Working Through Changes to a Nanobody Against the Acetolactate Synthase Small Subunit

The target is the acetolactate synthase small subunit from Coriobacteriia, possibly one domain of it: MDKVLSVENFTLSIIVANRAGALSRVTGLFSRRGYNIDTLTVSPMVEDVTMSRIIMTSSGDEATRKQIIKQLDKLFDVKEVKLI
The starting nanobody, with both chains numbered sequentially from the first residue shown: QVQLVESGGGSVQAGGSLRLSCAASGTIFFILAYGWFRQAPGKEREGVAALNPHLGRTYYADSVKGRFTVSLDNAKNTVYLQMNSLKPEDTALYYCAAGLAISPRERLTGPYDYWGQGTQVTVSA

Predicted complex (target, then binder):
């Protein structure tokens, strides 16, 4: 089997609270664990300016994707994680 | 784009067991949460159990903890609710639900994006 079968591109939509350090904690999670971030966009939510949406594209196998979601689920400031 | 079909409901005496099934089809790759809900006549719908496949986690309402077990068969894309030691107060219409997102503070209540039609469970004294 080709190595490509174990590496997948995926995109997450993450809603976080607009609190001091919240974005840093989310992005630091990826840096400290060596996950590959291909793209990252942060925008305040129009519906609720106390929240921001992070759109992150990354590559890795299924285990990596599951671990990223698991780690995001543990962060207090994270309100929602969605695979898109 | 996700369809959920429940089955396995029926009538049973108190102390008995039933296993509900929920077959998922469609764009199921994006599902991050499955839930089981129930609604008795005159009552609000309540969350019973939830399963987050990507987290490897299950969650239960206090009223069913230790008696009900939620599980997923990935090969069949079917979620199960094993209900043991059934009580008359477990009588309700049971719904399967699927969500495209996880919400760390709303594990049992949702939100969920797709719902089945429901299957009746009746527990007689």
């Amino acid at each position: 089997m080709d190595k490509v079968l174990s590496v997948e591109n995926f995109t997450l939509s993450i809603i976080v609270a607009n609190r001091a350090g919240a974005l840093s904690r989310v992005t630091g999670l990826f840096s400290r664990r060596g996950y590959n971030i291909d793209t990252l966009t942060v925008s305040p939510m129009v519906e609720d300016v106390t929240m921001s949406r992070i759109i992150m594209t990354s590559s890795g196998d299924e285990a990596t994707r599951k671990q990223i979601i698991k780690q995001l689920d543990k962060l207090f400031d994270v309100k929602e994680v969605k695979l898109i | 784009q996700v369809q959920l079909v429940e089955s396995g409901g029926g009538s049973v005496q108190a102390g008995g067991s039933l296993r509900l099934s929920c077959a998922a089809s469609g764009t199921i790759f994006f599902i991050l949460a499955y839930g089981w809900f129930r609604q008795a006549p005159g009552k609000e719908r309540e969350g019973v159990a939830a399963l987050n496949p990507h987290l490897g986690r299950t969650y239960y309402a206090d009223s069913v903890k230790g008696r009900f077990t939620v599980s997923l068969d990935n090969a069949k894309n079917t979620v199960y609710l094993q209900m043991n030691s059934l009580k008359p107060e477990d009588t309700a219409l049971y719904y399967c639900a699927a969500g495209l997102a996880i919400s760390p503070r709303e594990r049992l209540t949702g939100p969920y994006d797709y719902w089945g039609q429901g299957t009746q469970v009746t527990v007689s004294a």
Every structure and every outcome below is a computer prediction; none of it has been measured in an assay.

What happens if a leucine in the nanobody's first loop, CDR1, gains an aromatic ring and a hydroxyl? The change is L32→Y, and in the starting design L32 rests against K82, on a strand of the target. The mutant is predicted to be very harmful to binding, so the starting design remains the working design. The model no longer places Y32 with any confidence, so its contacts can't be read. One plausible reason is size: tyrosine is bulkier than leucine and may not fit the same space.

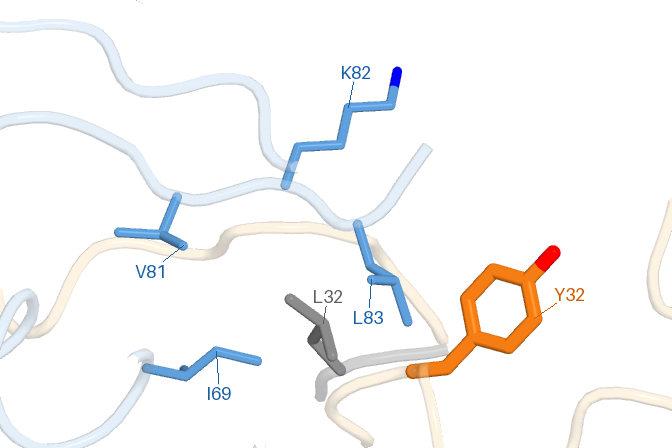
Close-up of L32→Y laid onto the earlier design's pose, with the old side chain gray, the new one orange and target residues I69, V81, K82 and L83 blue. Each close-up shows one of several predicted models, with close polar atoms joined by dashes; the description keeps to bonds found in a majority of the models.

Can two greasy contacts be trimmed at once? This mutant combines F30→L in CDR1 with P104→V in CDR3. F30 covers the target's L83 and I84, while P104 sits against D73 and K79. Predicted affinity decreases greatly, and the working design is unchanged. Neither new residue has a reliable position. Both replacements are still hydrophobic, so lost greasiness alone is a poor explanation; a change of shape may matter, but the pair can't say at which position.

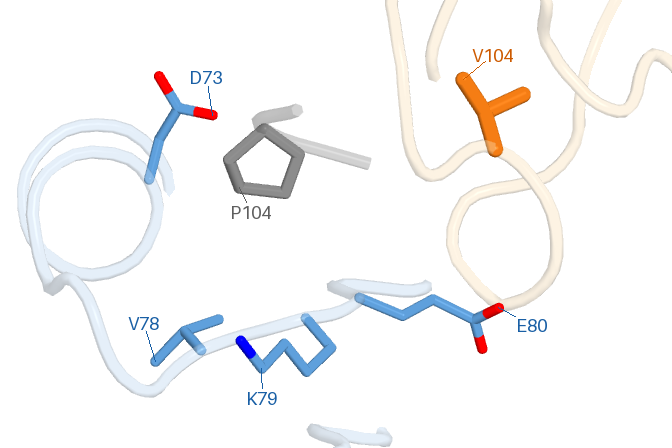
Close-up of P104→V laid onto the earlier design's pose, with target residues D73, V78, K79 and E80.

Would the same two positions accept larger or longer side chains? Here F30→Y keeps the ring but adds a hydroxyl, and P104→M swaps a compact, rigid residue for a flexible one. The old residues are those just described, F30 on L83 and I84, P104 on D73 and K79. The pair is predicted to destabilize the complex severely, and the working design stays put. With no dependable placement for Y30 or M104, the contacts don't show which change does the damage. The tyrosine hydroxyl may sit poorly beside hydrophobic L83 and I84.

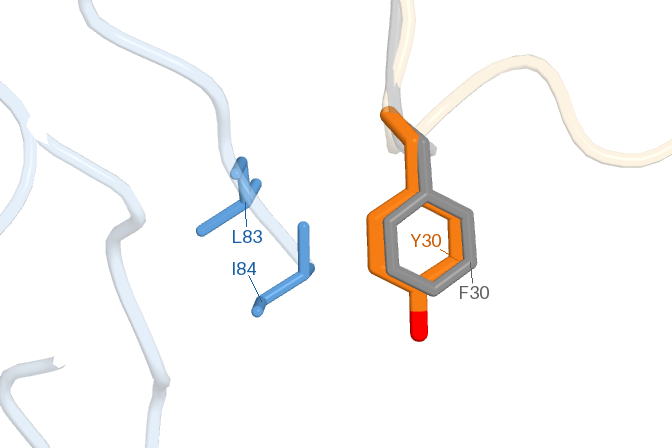
Close-up of F30→Y laid onto the earlier design's pose, with target residues L83 and I84.

Does a polar ring in CDR2 help if CDR3 is trimmed too? The changes are L55→Y and L100→V. L55 lies against I69, K70 and D73 on a target helix, and L100 in CDR3 touches K82. Together they are computed to be unfavorable, though this is a plain loss rather than a collapse, and the working design is kept. Y55 holds all three old contacts and adds a hydrogen bond to D73; V100 still touches K82. Elsewhere, L32 gains V81 but H54 loses I69. That lost hydrophobic contact may contribute, but the new hydrogen bond clearly doesn't rescue the pair.

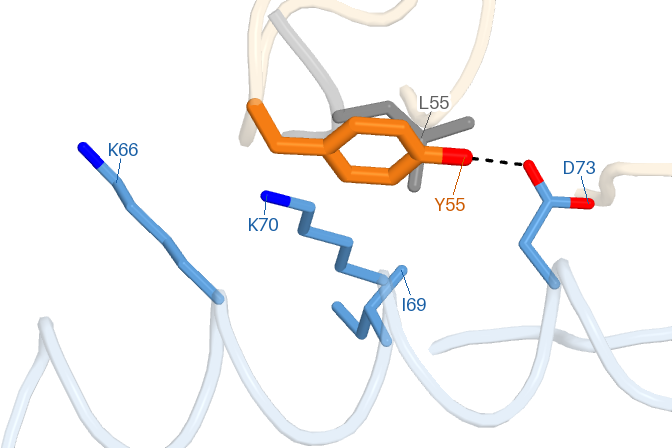
Close-up of L55→Y, with target residues K66, I69, K70 and D73.

How much does the first aromatic of CDR1 matter? This mutant carries F29→S, together with S103→T in CDR3. F29 covers the target's R65 and L83, whereas S103 only grazes K79. The outcome is predicted to be very harmful, and the working design doesn't change. Neither S29 nor T103 is placed with confidence. Serine is small and polar, so it can't cover L83 as phenylalanine does, which may explain much of the loss, although the threonine was changed at the same time.

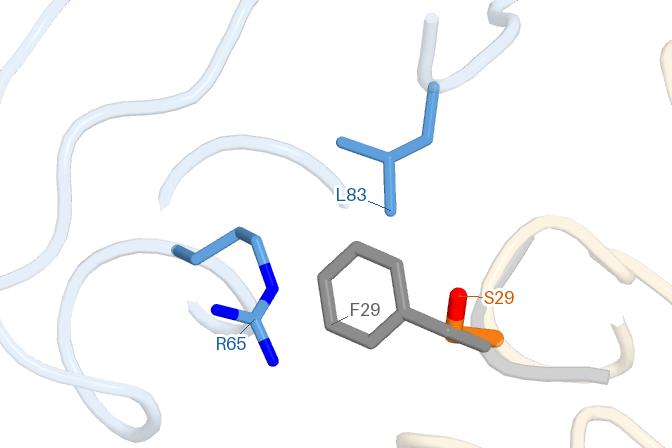
Close-up of F29→S laid onto the earlier design's pose, with target residues R65 and L83.

What if position 29 becomes charged while position 32 becomes aromatic? The changes are F29→K and L32→F. As before, F29 meets R65 and L83, and L32 meets K82. The combination is predicted to impair binding drastically, leaving the working design as it was. The model gives no trustworthy position for either side chain. A lysine at 29 would bring positive charge towards positive R65, a likely source of repulsion, but the two changes can't be judged separately.

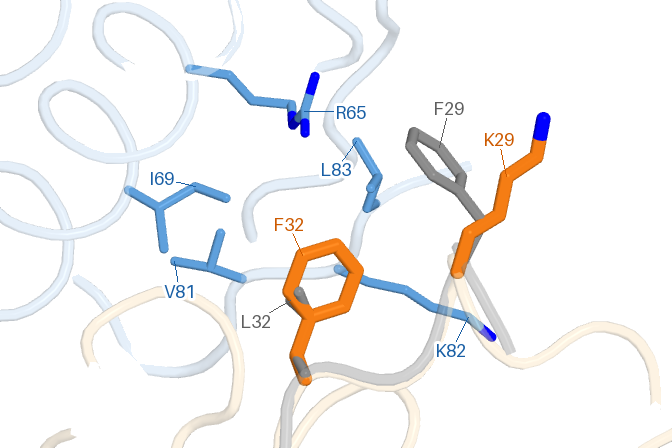
Close-up of L32→F and F29→K laid onto the earlier design's pose, with target residues R65, I69, V81, K82 and L83.

Can L55 be replaced by a smaller polar ring? L55→H is the only change here, at the CDR2 position that rests on I69, K70 and D73. Predicted affinity decreases, and the working design carries on. The loss is clear but not among the most severe, and H55 has no firmly predicted contacts. Histidine is more polar than leucine, so it probably makes a poorer partner for I69.

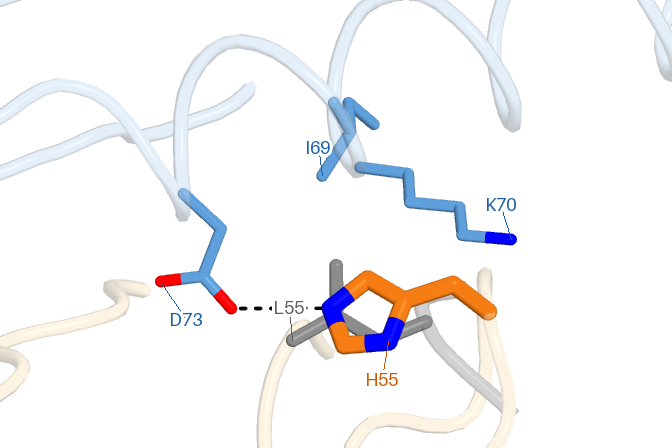
Close-up of L55→H, with target residues I69, K70 and D73.

Could two hydrophobic residues be made smaller or more polar together? The mutant has F30→N in CDR1 and I102→V in CDR3. F30 covers L83 and I84; I102 touches D73 and V81, and its backbone hydrogen-bonds with the backbone of V81. The pair is computed to be highly unfavorable, so the working design is retained. The predicted positions of N30 and V102 are too uncertain to interpret. Asparagine is a poor match for the hydrophobic L83 and I84, while the milder valine change can't be assessed on its own.

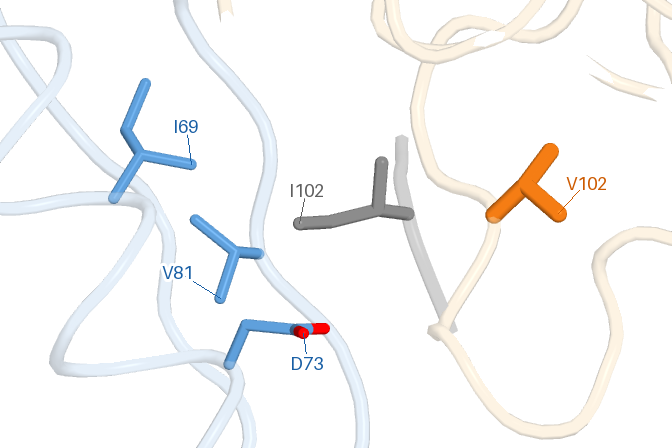
Close-up of I102→V laid onto the earlier design's pose, with target residues I69, D73 and V81.

What does the arginine near the end of CDR3 contribute? In R107→Y, a positive side chain that forms a salt bridge with the target's D73 gives way to an uncharged ring. The change is predicted to destabilize the complex strongly, and the working design keeps its arginine. Y107 has no settled place in the model. Tyrosine can't supply the positive charge that pairs with D73, and this is the likeliest reason for the loss.

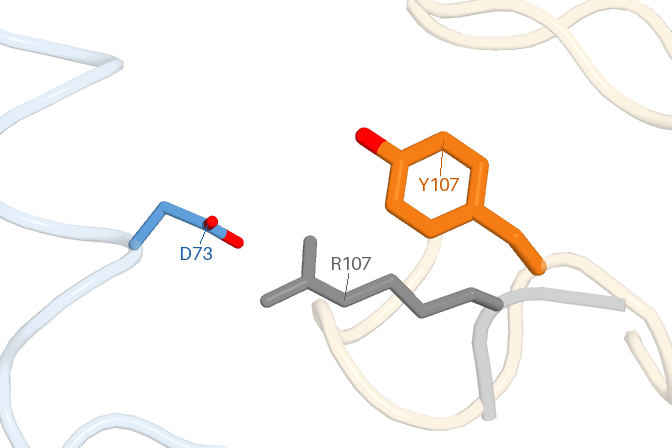
Close-up of R107→Y laid onto the earlier design's pose, with target residue D73.

Does the largest aromatic side chain suit position 32? L32→W again replaces the CDR1 leucine that sits on K82, this time with nothing else altered. Binding is predicted to be impaired very badly, and L32 stays in the working design. W32 can't be located reliably. As with tyrosine at this position, the added bulk is a reasonable suspect.

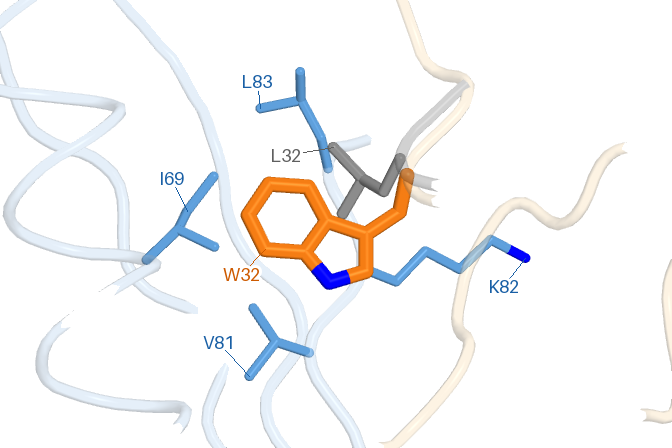
Close-up of L32→W laid onto the earlier design's pose, with target residues I69, V81, K82 and L83.

Are F30 and I102 replaceable by other hydrophobic residues? This mutant has F30→M and I102→L. The first position covers L83 and I84; the second touches D73 and V81 and has the backbone hydrogen bond with V81. The combination is predicted to be extremely harmful, and the working design is left alone. Neither M30 nor L102 is confidently placed. Since both newcomers are hydrophobic, side-chain shape may be what counts, but the contacts don't settle it.

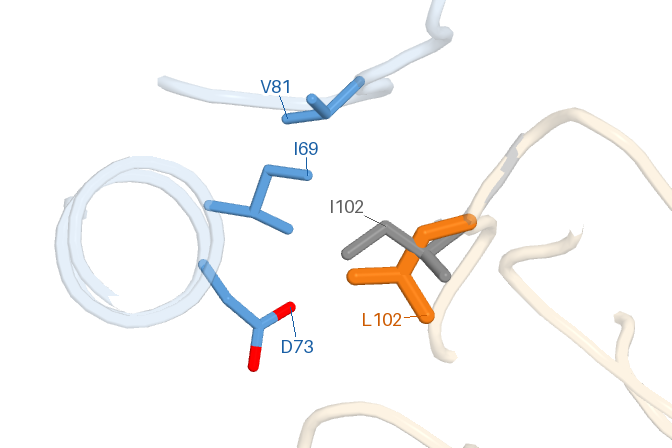
Close-up of I102→L, with target residues I69, D73 and V81.

Would a hydrophobic ring do better at position 55? L55→F keeps the greasy character of the CDR2 leucine, which lies on I69, K70 and D73, but makes it larger. Predicted affinity decreases severely, so L55 remains in the working design. The pose around F55 is too uncertain to show contacts. Because phenylalanine is hydrophobic too, its extra size is the more likely problem.

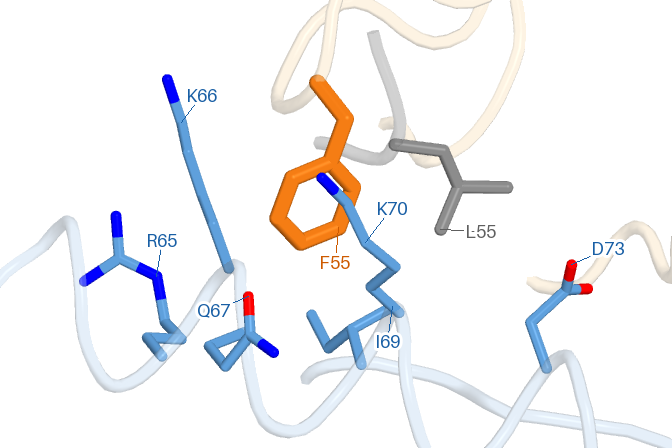
Close-up of L55→F laid onto the earlier design's pose, with target residues R65, K66, Q67, I69, K70 and D73.

What does F30→L do when it's the only change? The question is whether a branched, non-aromatic side chain can cover L83 and I84 as F30 does. It is predicted to be harmful, plainly though not drastically, and the working design keeps F30. This time the pose can be read: L30 still meets L83 but no longer I84. F29 also loses L83, while R105 gains K79. Leucine lacks the broad ring of phenylalanine, which probably leaves this hydrophobic patch less well covered.

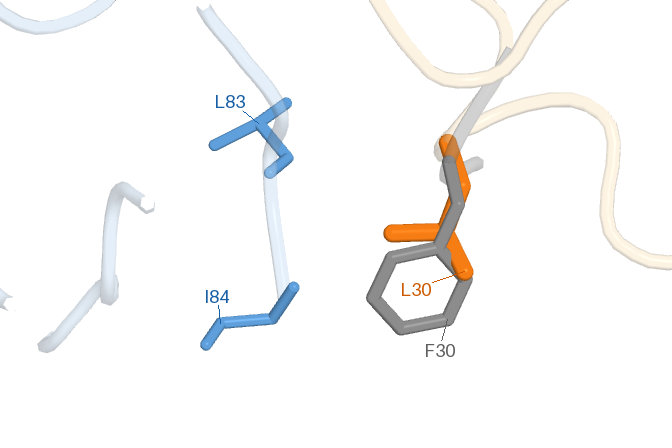
Close-up of F30→L, with target residues L83 and I84.

Is the positive charge at position 105 useful? R105 in CDR3 touches F76 but lies close to K79, which is also positive. R105→Q removes the charge and keeps a polar side chain. The change is predicted to be harmless, with almost no shift in affinity, and the working design retains arginine. Q105 makes only fleeting contact with F76 and K79. Relief from like charges may roughly offset the weaker contact.

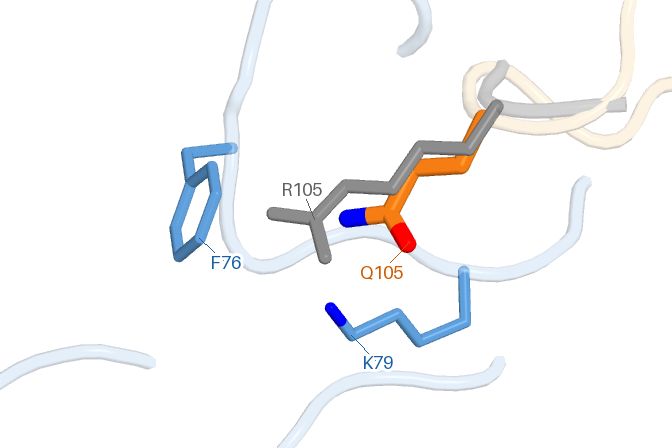
Close-up of R105→Q, with target residues F76 and K79.

Can L100, a greasy residue resting on charged K82, become small and polar? The change is L100→S in CDR3. It is predicted to improve binding, so S100 is carried forward in a new working design. The serine still touches K82, and its backbone now forms a hydrogen bond with the backbone of L83. That additional bond may account for the gain, with serine's small size perhaps letting the loop come close enough.

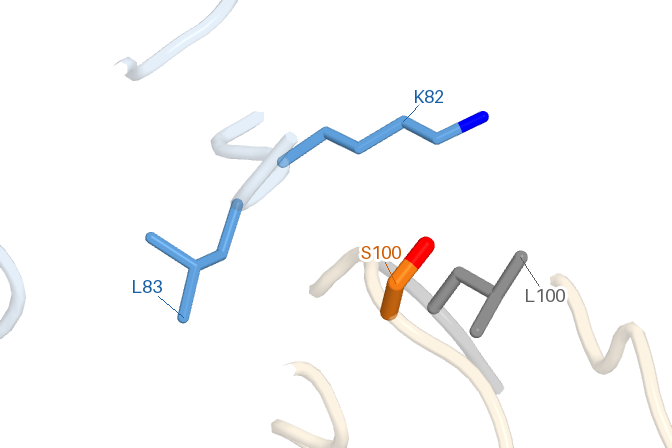
Close-up of L100→S, with target residues K82 and L83.

With S100 in place, what do F30→Y and P104→K do together? F30 still covers L83 and I84, and P104 now rests on K79 alone. The pair is predicted to be very damaging to binding, and the working design, with S100, goes forward unaltered. Neither Y30 nor K104 has a dependable pose. Lysine at 104 would face another lysine, K79, so repulsion is a fair suspicion, though the tyrosine may share the blame.

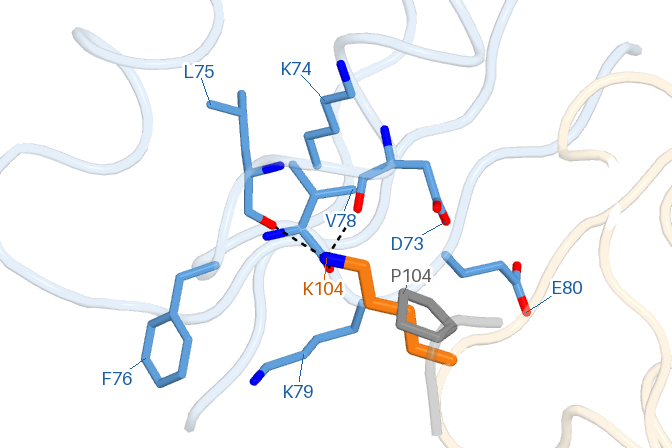
Close-up of P104→K, with target residues D73, K74, L75, F76, V78, K79 and E80.

Does P104→K fare differently without the change at position 30? The proline's contact is again K79, on the target's strand. On its own the lysine is still computed to be strongly unfavorable, and P104 stays in the working design. The model can't fix K104 in place. This mutant shows that the lysine is enough to cause a severe predicted loss, which fits like charges meeting at K79.

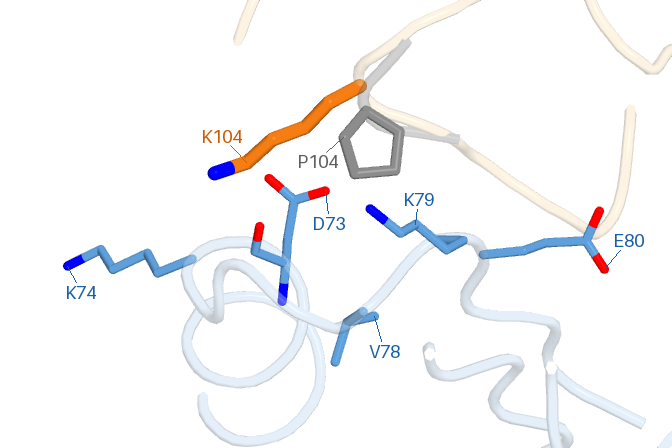
Close-up of P104→K laid onto the earlier design's pose, with target residues D73, K74, V78, K79 and E80.

Can the CDR2 histidine be enlarged? H54 touches K66 and I69 on the target's helix, and H54→Y offers a larger ring there. The mutant is predicted to destabilize the complex heavily, so the working design keeps H54. Y54 isn't positioned with confidence, so no contact explains the result directly. Tyrosine's greater size may be hard to accommodate.

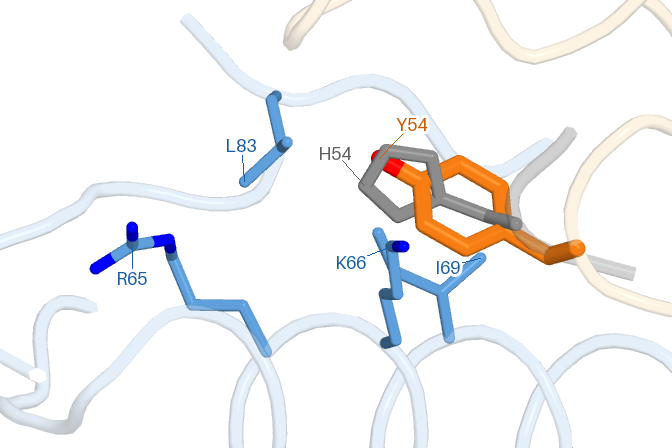
Close-up of H54→Y, with target residues R65, K66, I69 and L83.

Can the tip of CDR3 make more of the target's E80? The changes are S103→Y and P111→R. S103 comes only marginally near K79 and E80, and P111 is just within reach of E80. Together they are predicted to be helpful, and both enter the working design. Y103 now lies against E80 and hydrogen-bonds to it, R111 has no lasting contact with the target, and P104 gains V78. The tyrosine's ring and hydroxyl offer a likely reason, but the two changes weren't tested apart.

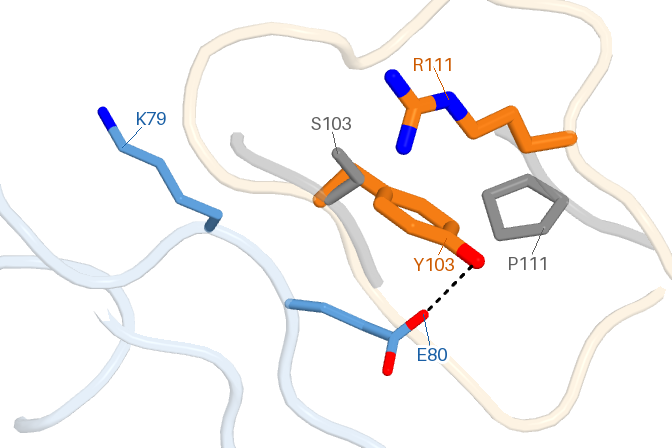
Close-up of S103→Y and P111→R, with target residues K79 and E80.

This last working design is the best overall, with L100→S, S103→Y and P111→R, and its predicted affinity is far better than that of the starting nanobody: QVQLVESGGGSVQAGGSLRLSCAASGTIFFILAYGWFRQAPGKEREGVAALNPHLGRTYYADSVKGRFTVSLDNAKNTVYLQMNSLKPEDTALYYCAAGSAIYPRERLTGRYDYWGQGTQVTVSA

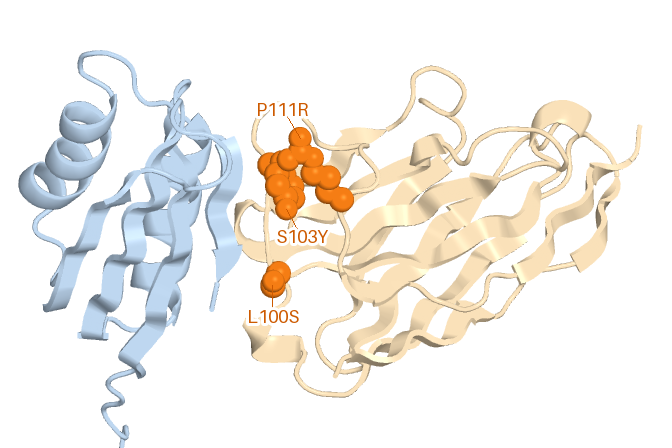
The whole final complex, with the target pale blue, the binder pale orange and the side chains that differ from the start shown as orange spheres.

What does this target want from a binder? The predictions favor a hydrophobic CDR1 that covers L83 and I84. F30 should stay phenylalanine, since leucine alone is predicted to weaken binding. F29 also looks valuable beside R65 and L83, though its replacements were only tried with partners. L32 should stay leucine: tyrosine and tryptophan each do severe predicted harm.

Against the helix, the predictions favor L55 over histidine or phenylalanine, and H54 over tyrosine. R107 supplies a positive charge for D73, and losing it is costly. In CDR3, a small serine at 100 suits the strand at K82 and L83, where the backbone can bond. I102 is best left alone, with some doubt, because its variants always came with a change at F30. P104 should not become lysine beside K79; valine and methionine there remain unresolved. Position 105 is tolerant, at least of glutamine. Y103 appears to suit E80, although its gain is shared with R111.

The broad advice is to match hydrophobic with hydrophobic at L83, I84 and I69, to place positive charge at D73 but not at K79, and to be wary of adding bulk where a side chain is already closely packed.